# Editing a nanobody against Tubby C 2

The nanobody covers a patch of Tubby C 2 where strands bearing leucines and aromatic residues meet loops carrying aspartates and other polar side chains. All structures and binding effects here are computed from modelled interfaces, not measured.

Target sequence: MELQLVGNGTKYTVEDKNGKLLYTIKKKSFSSRYNLMDTSNYNLYTLVQTGDSKRPTFTIILNDNVFMTMECTSLFLDPTIKVKNKQMRFDLASKDRKNFEIILDGKHVGEIQTLMGVTGELQYHIEIENTAFDDYIPLFALAIDKAFGEMNKS

Starting nanobody: QLQLVESGGGLVQAGGSLRLSCTASGFGEIMGWFRQGPGKEREFVASIKSIGDITYYADSVKGRFTISRDNAKNTLYLQMNSLKSEDTAVYYCATALKYYPGFRDPKYYDYWGKGTRVTVSS

Co-folded model of the target and the binder:
């Protein structure tokens, strides 16, 4: 599964490798909440940024309940975002804050790459094994954007 | 070739409850319920993913309907509470062998039952 996340910080689109729109992400005004929606505007998951701006944490909400938690454990030396619930543990691990491995329960299952667009905007390419993919995976790239995006501009 | 058979449809008064069942020879990665009212297109009602039992609902039924399954019996259920006249429709059970993010679109489902009729009277 290959996906491309493109956006301006408040609105994002997620397309497959053929350019087909799969999801949209919209920030709710005056909040730290981001709604991940399908192409019919059904809210699949909500990402909520918590914690302070120096060490952001995130919560993924499904059906008004906490589904997963996300915590940046290091921003500079071996940057890592830990994503977990009772059933699954993902690590988003990087050496350069731009290229992240997706590791599920100790196994490499994919990658998230920061790319520069034609006008200098950041974009995120997601490559993941089909068996590890689910609708919340684009939110991993959103968390990377919120944790590291300002550091990666110019 | 998967075979899906719905049951449990009928006539019910507004505010009442009804439980639909779908017995199958097997289910794929996602299974769900669609409905088609008189003169309307088939619309999404609810779905459940096989991995993690993650559930999704149309806004019109959220909080009133509950999708569930029994893997031992190869059976999918739809518990419908607080029924309204606009819930009157033929209800279809469906499954897709592979999950795709457009699960609200009927074209992504590979196998369909023949439907069971639900009529909600005032």
């Amino acid at each position: 599964m290959e996906l491309q996340l493109v956006g301006n910080g408040t609105k994002y689109t997620v397309e497959d490798k053929n350019g087909k729109l799969l999801y949209t992400i919209k920030k709710k005004s005056f909040s730290s909440r981001y709604n991940l929606m399908d192409t019919s505007n059904y809210n699949l998951y909500t990402l909520v940024q918590t914690g302070d701006s120096k060490r952001p944490t995130f919560t993924i909400i499904l059906n008004d309940n906490v589904f997963m938690t996300m915590e940046c454990t290091s921003l500079f030396l071996d940057p890592t975002i830990k994503v977990k619930n009772k059933q699954m543990r993902f690590d988003l691990a990087s050496k350069d804050r731009k290229n992240f491995e997706i590791i599920l329960d100790g196994k490499h299952v994919g990658e998230i790459q920061t790319l520069m667009g034609v006008t200098g905007e950041l974009q995120y390419h997601i490559e993941i094994e089909n068996t590890a993919f689910d609708d919340y995976i684009p939110l991993f790239a959103l968390a990377i954007d919120k944790a590291f995006g300002e550091m990666n501009k110019s | 070739q998967l075979q899906l058979v719905e049951s449990g449809g009928g006539l019910v008064q507004a505010g009442g409850s009804l439980r639909l069942s779908c017995t199958a020879s097997g289910f794929g990665e996602i299974m769900g319920w669609f409905r088609q009212g008189p003169g309307k297109e088939r619309e999404f009602v609810a779905s459940i993913k096989s991995i993690g039992d993650i559930t999704y609902y149309a806004d019109s039924v959220k909080g009133r309907f509950t999708i569930s399954r029994d893997n031992a019996k190869n059976t999918l259920y739809l518990q419908m509470n607080s029924l309204k006249s606009e819930d009157t429709a033929v209800y279809y059970c469906a499954t897709a062998l592979k999950y795709y993010p457009g699960f609200r679109d009927p074209k992504y489902y590979d196998y369909w039952g023949k439907g069971t009729r639900v009529t909600v009277s005032s």

Numbering is sequential along each chain and follows no antibody scheme. Each trial edits the parent sequence, the best nanobody so far. Residues belong to the binder unless labelled as the target's.

## Trial 1: T to L at position 55, P to E at position 101

T55 forms a backbone hydrogen bond with target N63, and P101 rests against target Y23. Introducing both edits lowers predicted binding. The variant cannot be placed reliably; glutamate may sit poorly near target D135.

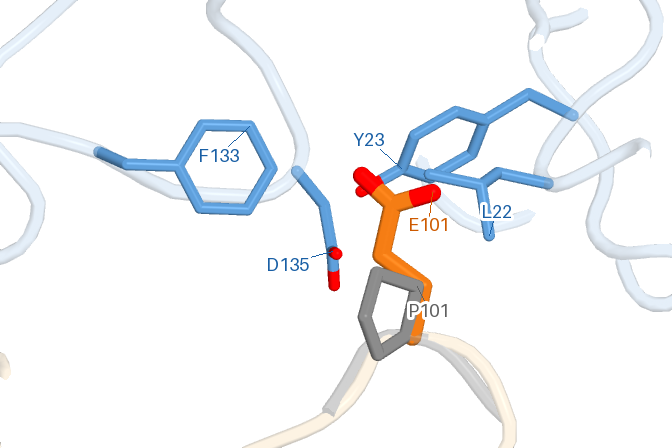
Glutamate 101, overlaid on the parent's pose near target Y23 and D135, with the old side chain gray, the new orange and target residues blue. Throughout, dashed lines are the polar contacts of just the one model drawn; the text goes by what most predictions agree on, which may be fewer bonds.

## Trial 2: Y to H at position 99, P to L at position 101

Y99 lies against target D135 and hydrogen-bonds to it, while P101 meets target Y23. The computed verdict is destabilizing for binding. No dependable pose emerges, but losing that bond or proline's rigidity could matter.

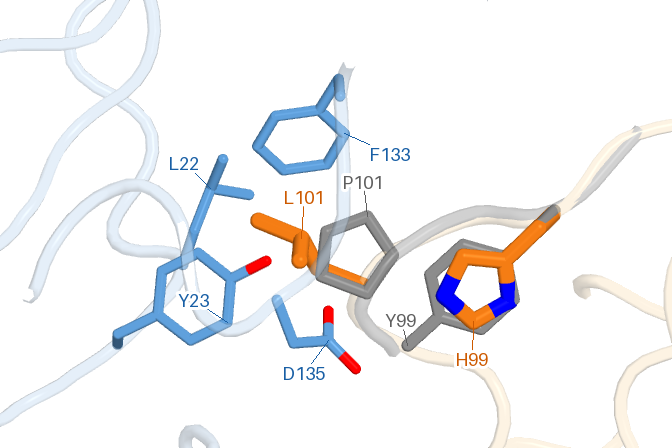
Histidine 99 and leucine 101, overlaid on the parent's pose near target Y23 and D135.

## Trial 3: P to Y at position 101, R to I at position 104

P101 and R104 contact target Y23 and Y42, respectively. This form is predicted to perform worse than the parent sequence. Its placement is uncertain, leaving the cause open.

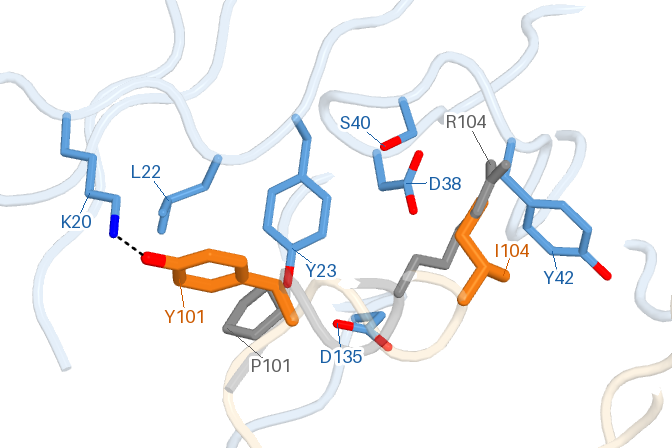
Tyrosine 101 and isoleucine 104, with target Y23 and Y42.

## Trial 4: Y to N at position 99, P to I at position 101

Y99 engages target D135, and P101 touches target Y23. Together, the edits appear to disfavor modelled binding. The new contacts are unresolved; asparagine may be too short to replace tyrosine.

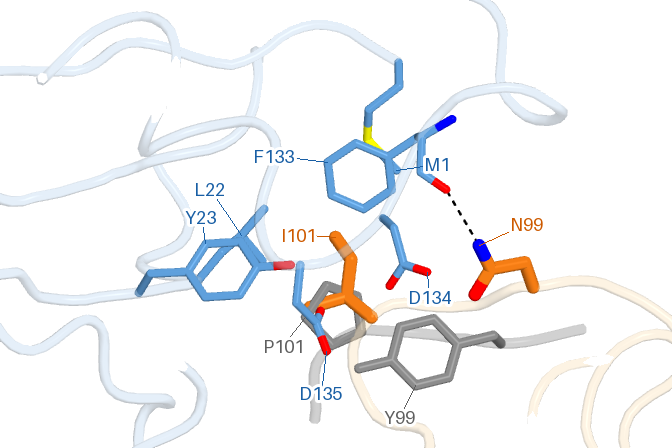
Asparagine 99 and isoleucine 101, with target Y23 and D135.

## Trial 5: Y to W at position 99, R to P at position 104

Y99 bonds to target D135, and R104 leans on target Y42. These edits bring a decline in predicted binding. The geometry is unclear, though tryptophan lacks the hydroxyl and proline could distort the loop.

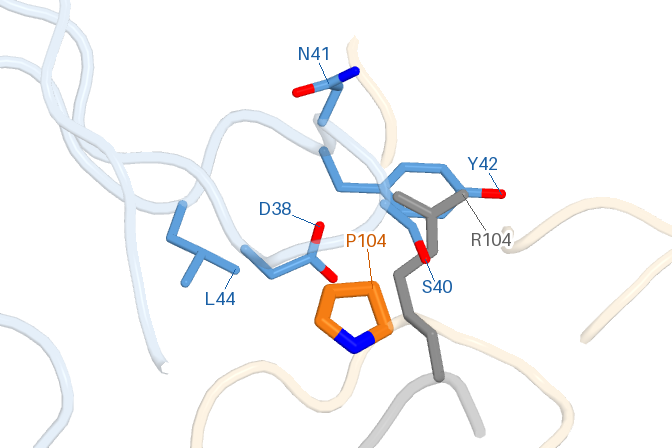
Proline 104, with target D38 and Y42.

## Trial 6: Y to Q at position 99

Y99 offers target D135 both packing and a hydrogen bond. This single edit is computed to destabilize binding. No pose is convincing, but a flexible amide apparently cannot replace the phenol ring.

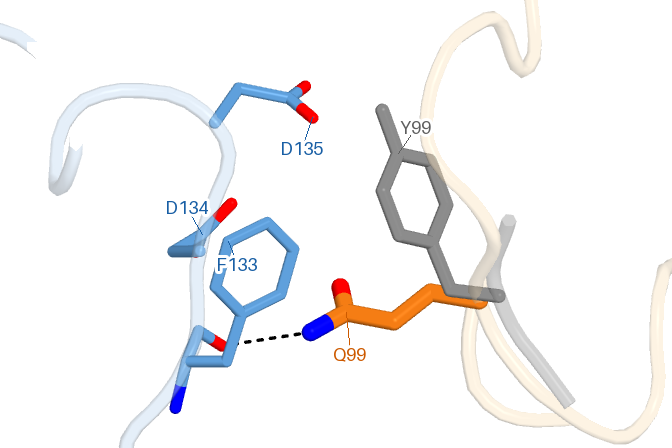
Glutamine 99, with target F133, D134 and D135.

## Trial 7: G to D at position 52, P to A at position 101

G52 has no lasting target contact, whereas P101 meets target Y23. This form fares worse than the parent sequence in prediction. Without a trustworthy pose, added charge and a looser loop both remain possible causes.

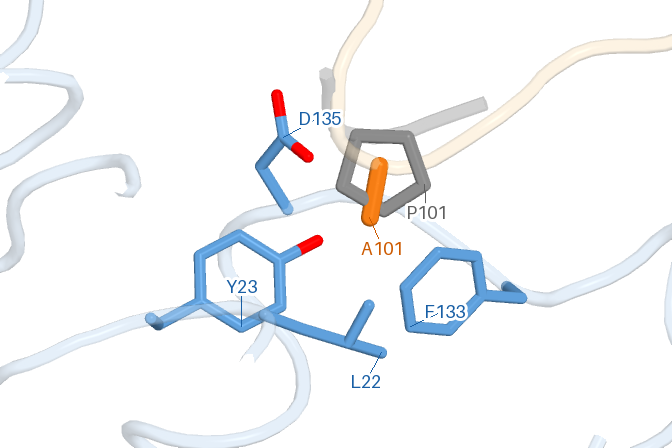
Alanine 101, with target L22 and Y23.

## Trial 8: P to S at position 101, F to H at position 103

P101 touches target Y23, and F103 sits against target Y42 and L44. As a pair, the edits seem to disfavor predicted binding. The binder's position is unsettled; the more polar residues may sacrifice hydrophobic contact.

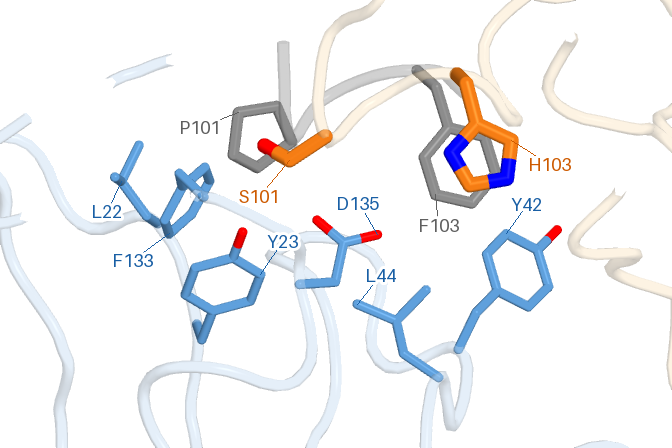
Serine 101 and histidine 103, with target Y23, Y42 and L44.

## Trial 9: Y to G at position 99

This edit removes the side chain that engages target D135. The result is weaker predicted binding. No clear pose emerges, but lost contact and added flexibility are plausible reasons.

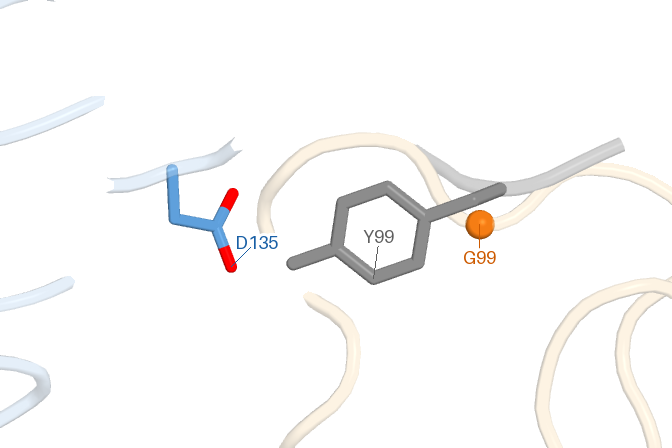
Glycine 99, with target D135.

## Trial 10: G to F at position 52, F to H at position 103

G52 lacks a steady partner, while F103 contacts target Y42 and L44. The computed verdict is stabilizing for binding, and both edits carry forward.

F52 now lies against target Q87 and M88, whereas H103 only grazes target D135. P101 gains contact with target L22, and Y56 loses target Y42. The new aromatic contact plausibly drives the gain, although neither edit is tested alone.

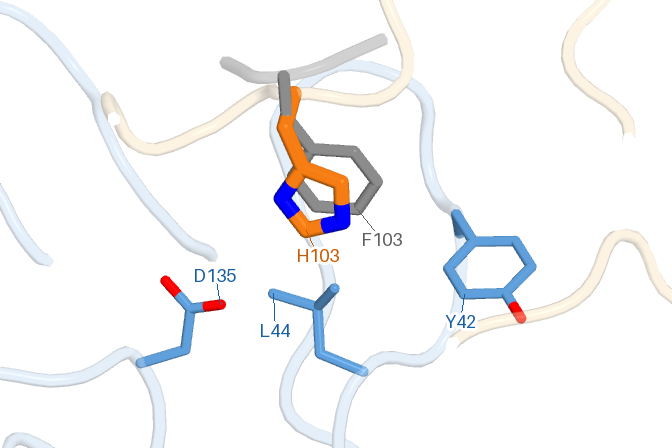
Histidine 103, with target Y42, L44 and D135.

## Trial 11: I to P at position 51

I51 makes no consistent target contact. The proline form is predicted to outperform the parent sequence and replaces it. P51 merely brushes target T131, but neighboring F52 gains a backbone hydrogen bond to target Q87, suggesting that proline helps by shaping the loop.

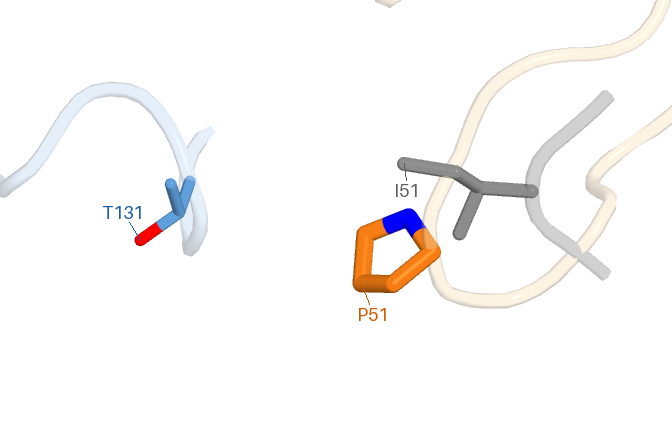
Proline 51, with target T131.

## Trial 12: K to N at position 49

K49 hydrogen-bonds to the backbone of target F133 and rests against target D134. On its own, the edit appears to disfavor predicted binding strongly. The variant has no reliable pose; asparagine probably lacks the reach and positive charge that suit this acidic loop.

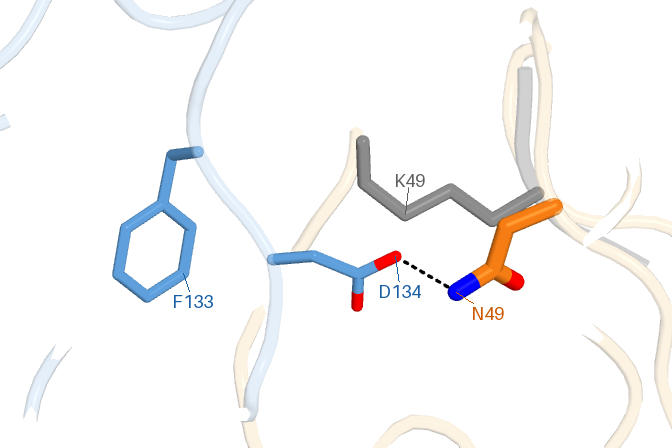
Asparagine 49, with target F133 and D134.

## Trial 13: P to Y at position 101, G to R at position 102

P101 now nestles among target M1, L22, Y23 and F133, while G102 has no stable contact. Introducing both edits produces a large drop in predicted binding. The placement is doubtful, so crowding by two bulky residues is only a guess.

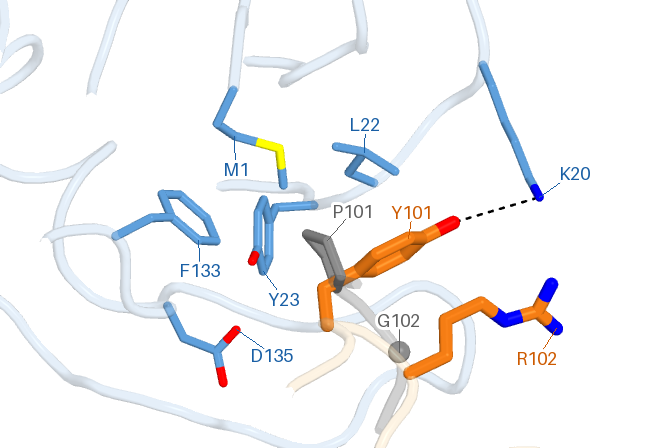
Tyrosine 101 and arginine 102, with target M1, L22, Y23 and F133.

## Trial 14: S to A at position 50

S50 has no regular partner on the target. The edit is computed to be neutral for binding and is not kept. Alanine also makes no steady contact, suggesting that the hydroxyl contributes little.

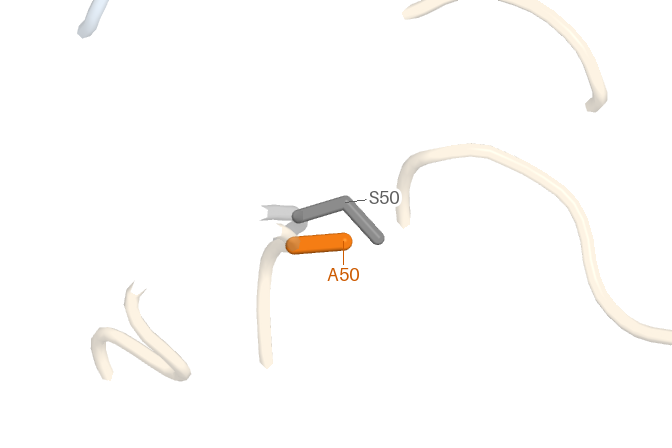
Alanine 50, with no target residue close enough to draw.

## Trial 15: L to E at position 97

L97 makes no persistent target contact. This form is predicted to perform on a par with the parent sequence, which is retained. E97 likewise stays off the target, and a new contact between D59 and target Y42 brings no evident benefit.

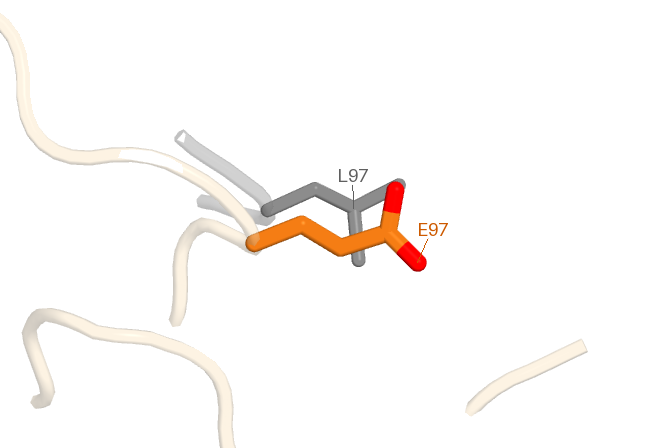
Glutamate 97, with no target residue close enough to draw.

## Trial 16: P to F at position 101, R to S at position 104

P101 contacts target M1, L22, Y23 and F133, and R104 touches target Y42. Taken together, the edits appear to favor predicted binding, and both are kept.

F101 retains proline's partners, while S104 keeps target Y42 and adds hydrogen bonds to target D38. F44 meets target Y42, and H103 meets target L44. K49 trades its earlier contacts for a salt bridge with target D135, and F52 loses its backbone bond.

Phenylalanine may fill the hydrophobic patch better, but serine could equally explain the gain. The tyrosine variants at 101 carry a hydroxyl and different companion edits, either of which might explain their losses.

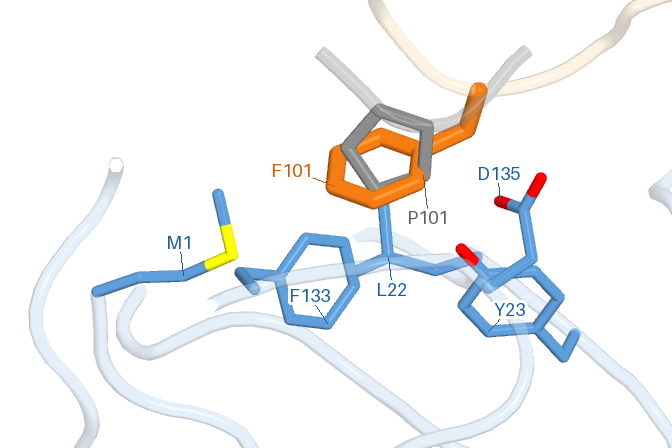
Phenylalanine 101, with target M1, L22, Y23 and F133.

## Trial 17: Y to R at position 99, G to R at position 102

Y99 now only skims target D134 and D135, and G102 lightly touches target D38. Introducing both arginines improves predicted binding, and both are kept.

R99 forms a salt bridge with target D134, and R102 lies against target T39. F101 gains a backbone hydrogen bond to target D135, while S104 loses its backbone bond to target D38. Charge pairing, which earlier replacements at 99 could not readily offer, probably helps, although neither arginine is tested alone.

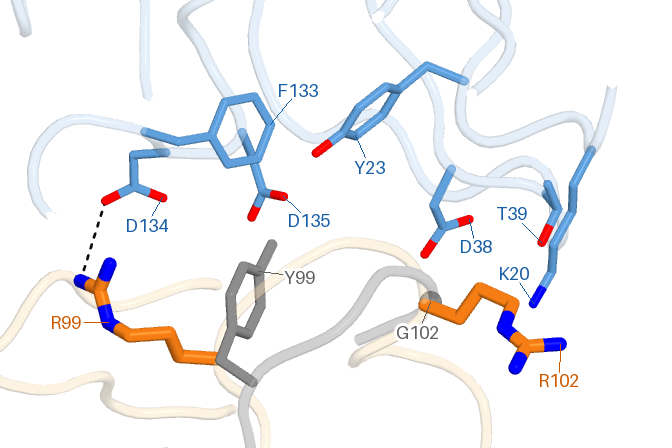
Arginines 99 and 102, with target D38, T39, D134 and D135.

## The resulting design

The best design combines the edits of trials 10, 11, 16 and 17. It is predicted to bind far better than the starting nanobody, with a confidently modelled interface.

Final nanobody: QLQLVESGGGLVQAGGSLRLSCTASGFGEIMGWFRQGPGKEREFVASIKSPFDITYYADSVKGRFTISRDNAKNTLYLQMNSLKSEDTAVYYCATALKRYFRHSDPKYYDYWGKGTRVTVSS

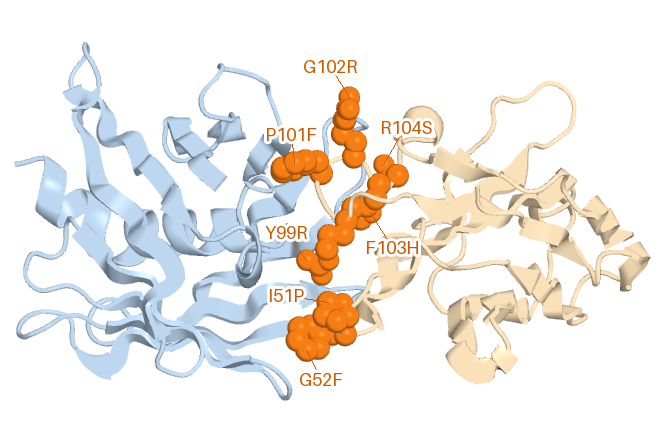
The final complex, with the target pale blue, the binder pale orange and changed side chains as orange spheres.

## What this target wants from a binder

The predictions favor long, positive side chains at 49 and 99, facing target D134 and D135. They favor designs with phenylalanine at 52, against target Q87 and M88, and at 101, against target M1, L22, Y23 and F133. Proline suits 51, and a small hydrogen-bond donor at 104 complements target D38. Support for the choices at 52, 99, 101 and 104 comes from paired edits.

The unchanged stretch from I54 to Y57 supplies hydrophobic packing and hydrogen bonds around target Y42, L44, N63 and F67, while Y100 covers target M1 and F133. The edits tried at 50 and 97 make little difference.

The predictions argue against asparagine at 49 and glutamine or glycine at 99. Every replacement at 101 other than phenylalanine accompanies a predicted loss, but always alongside another edit, so that position is best judged together with its neighbors.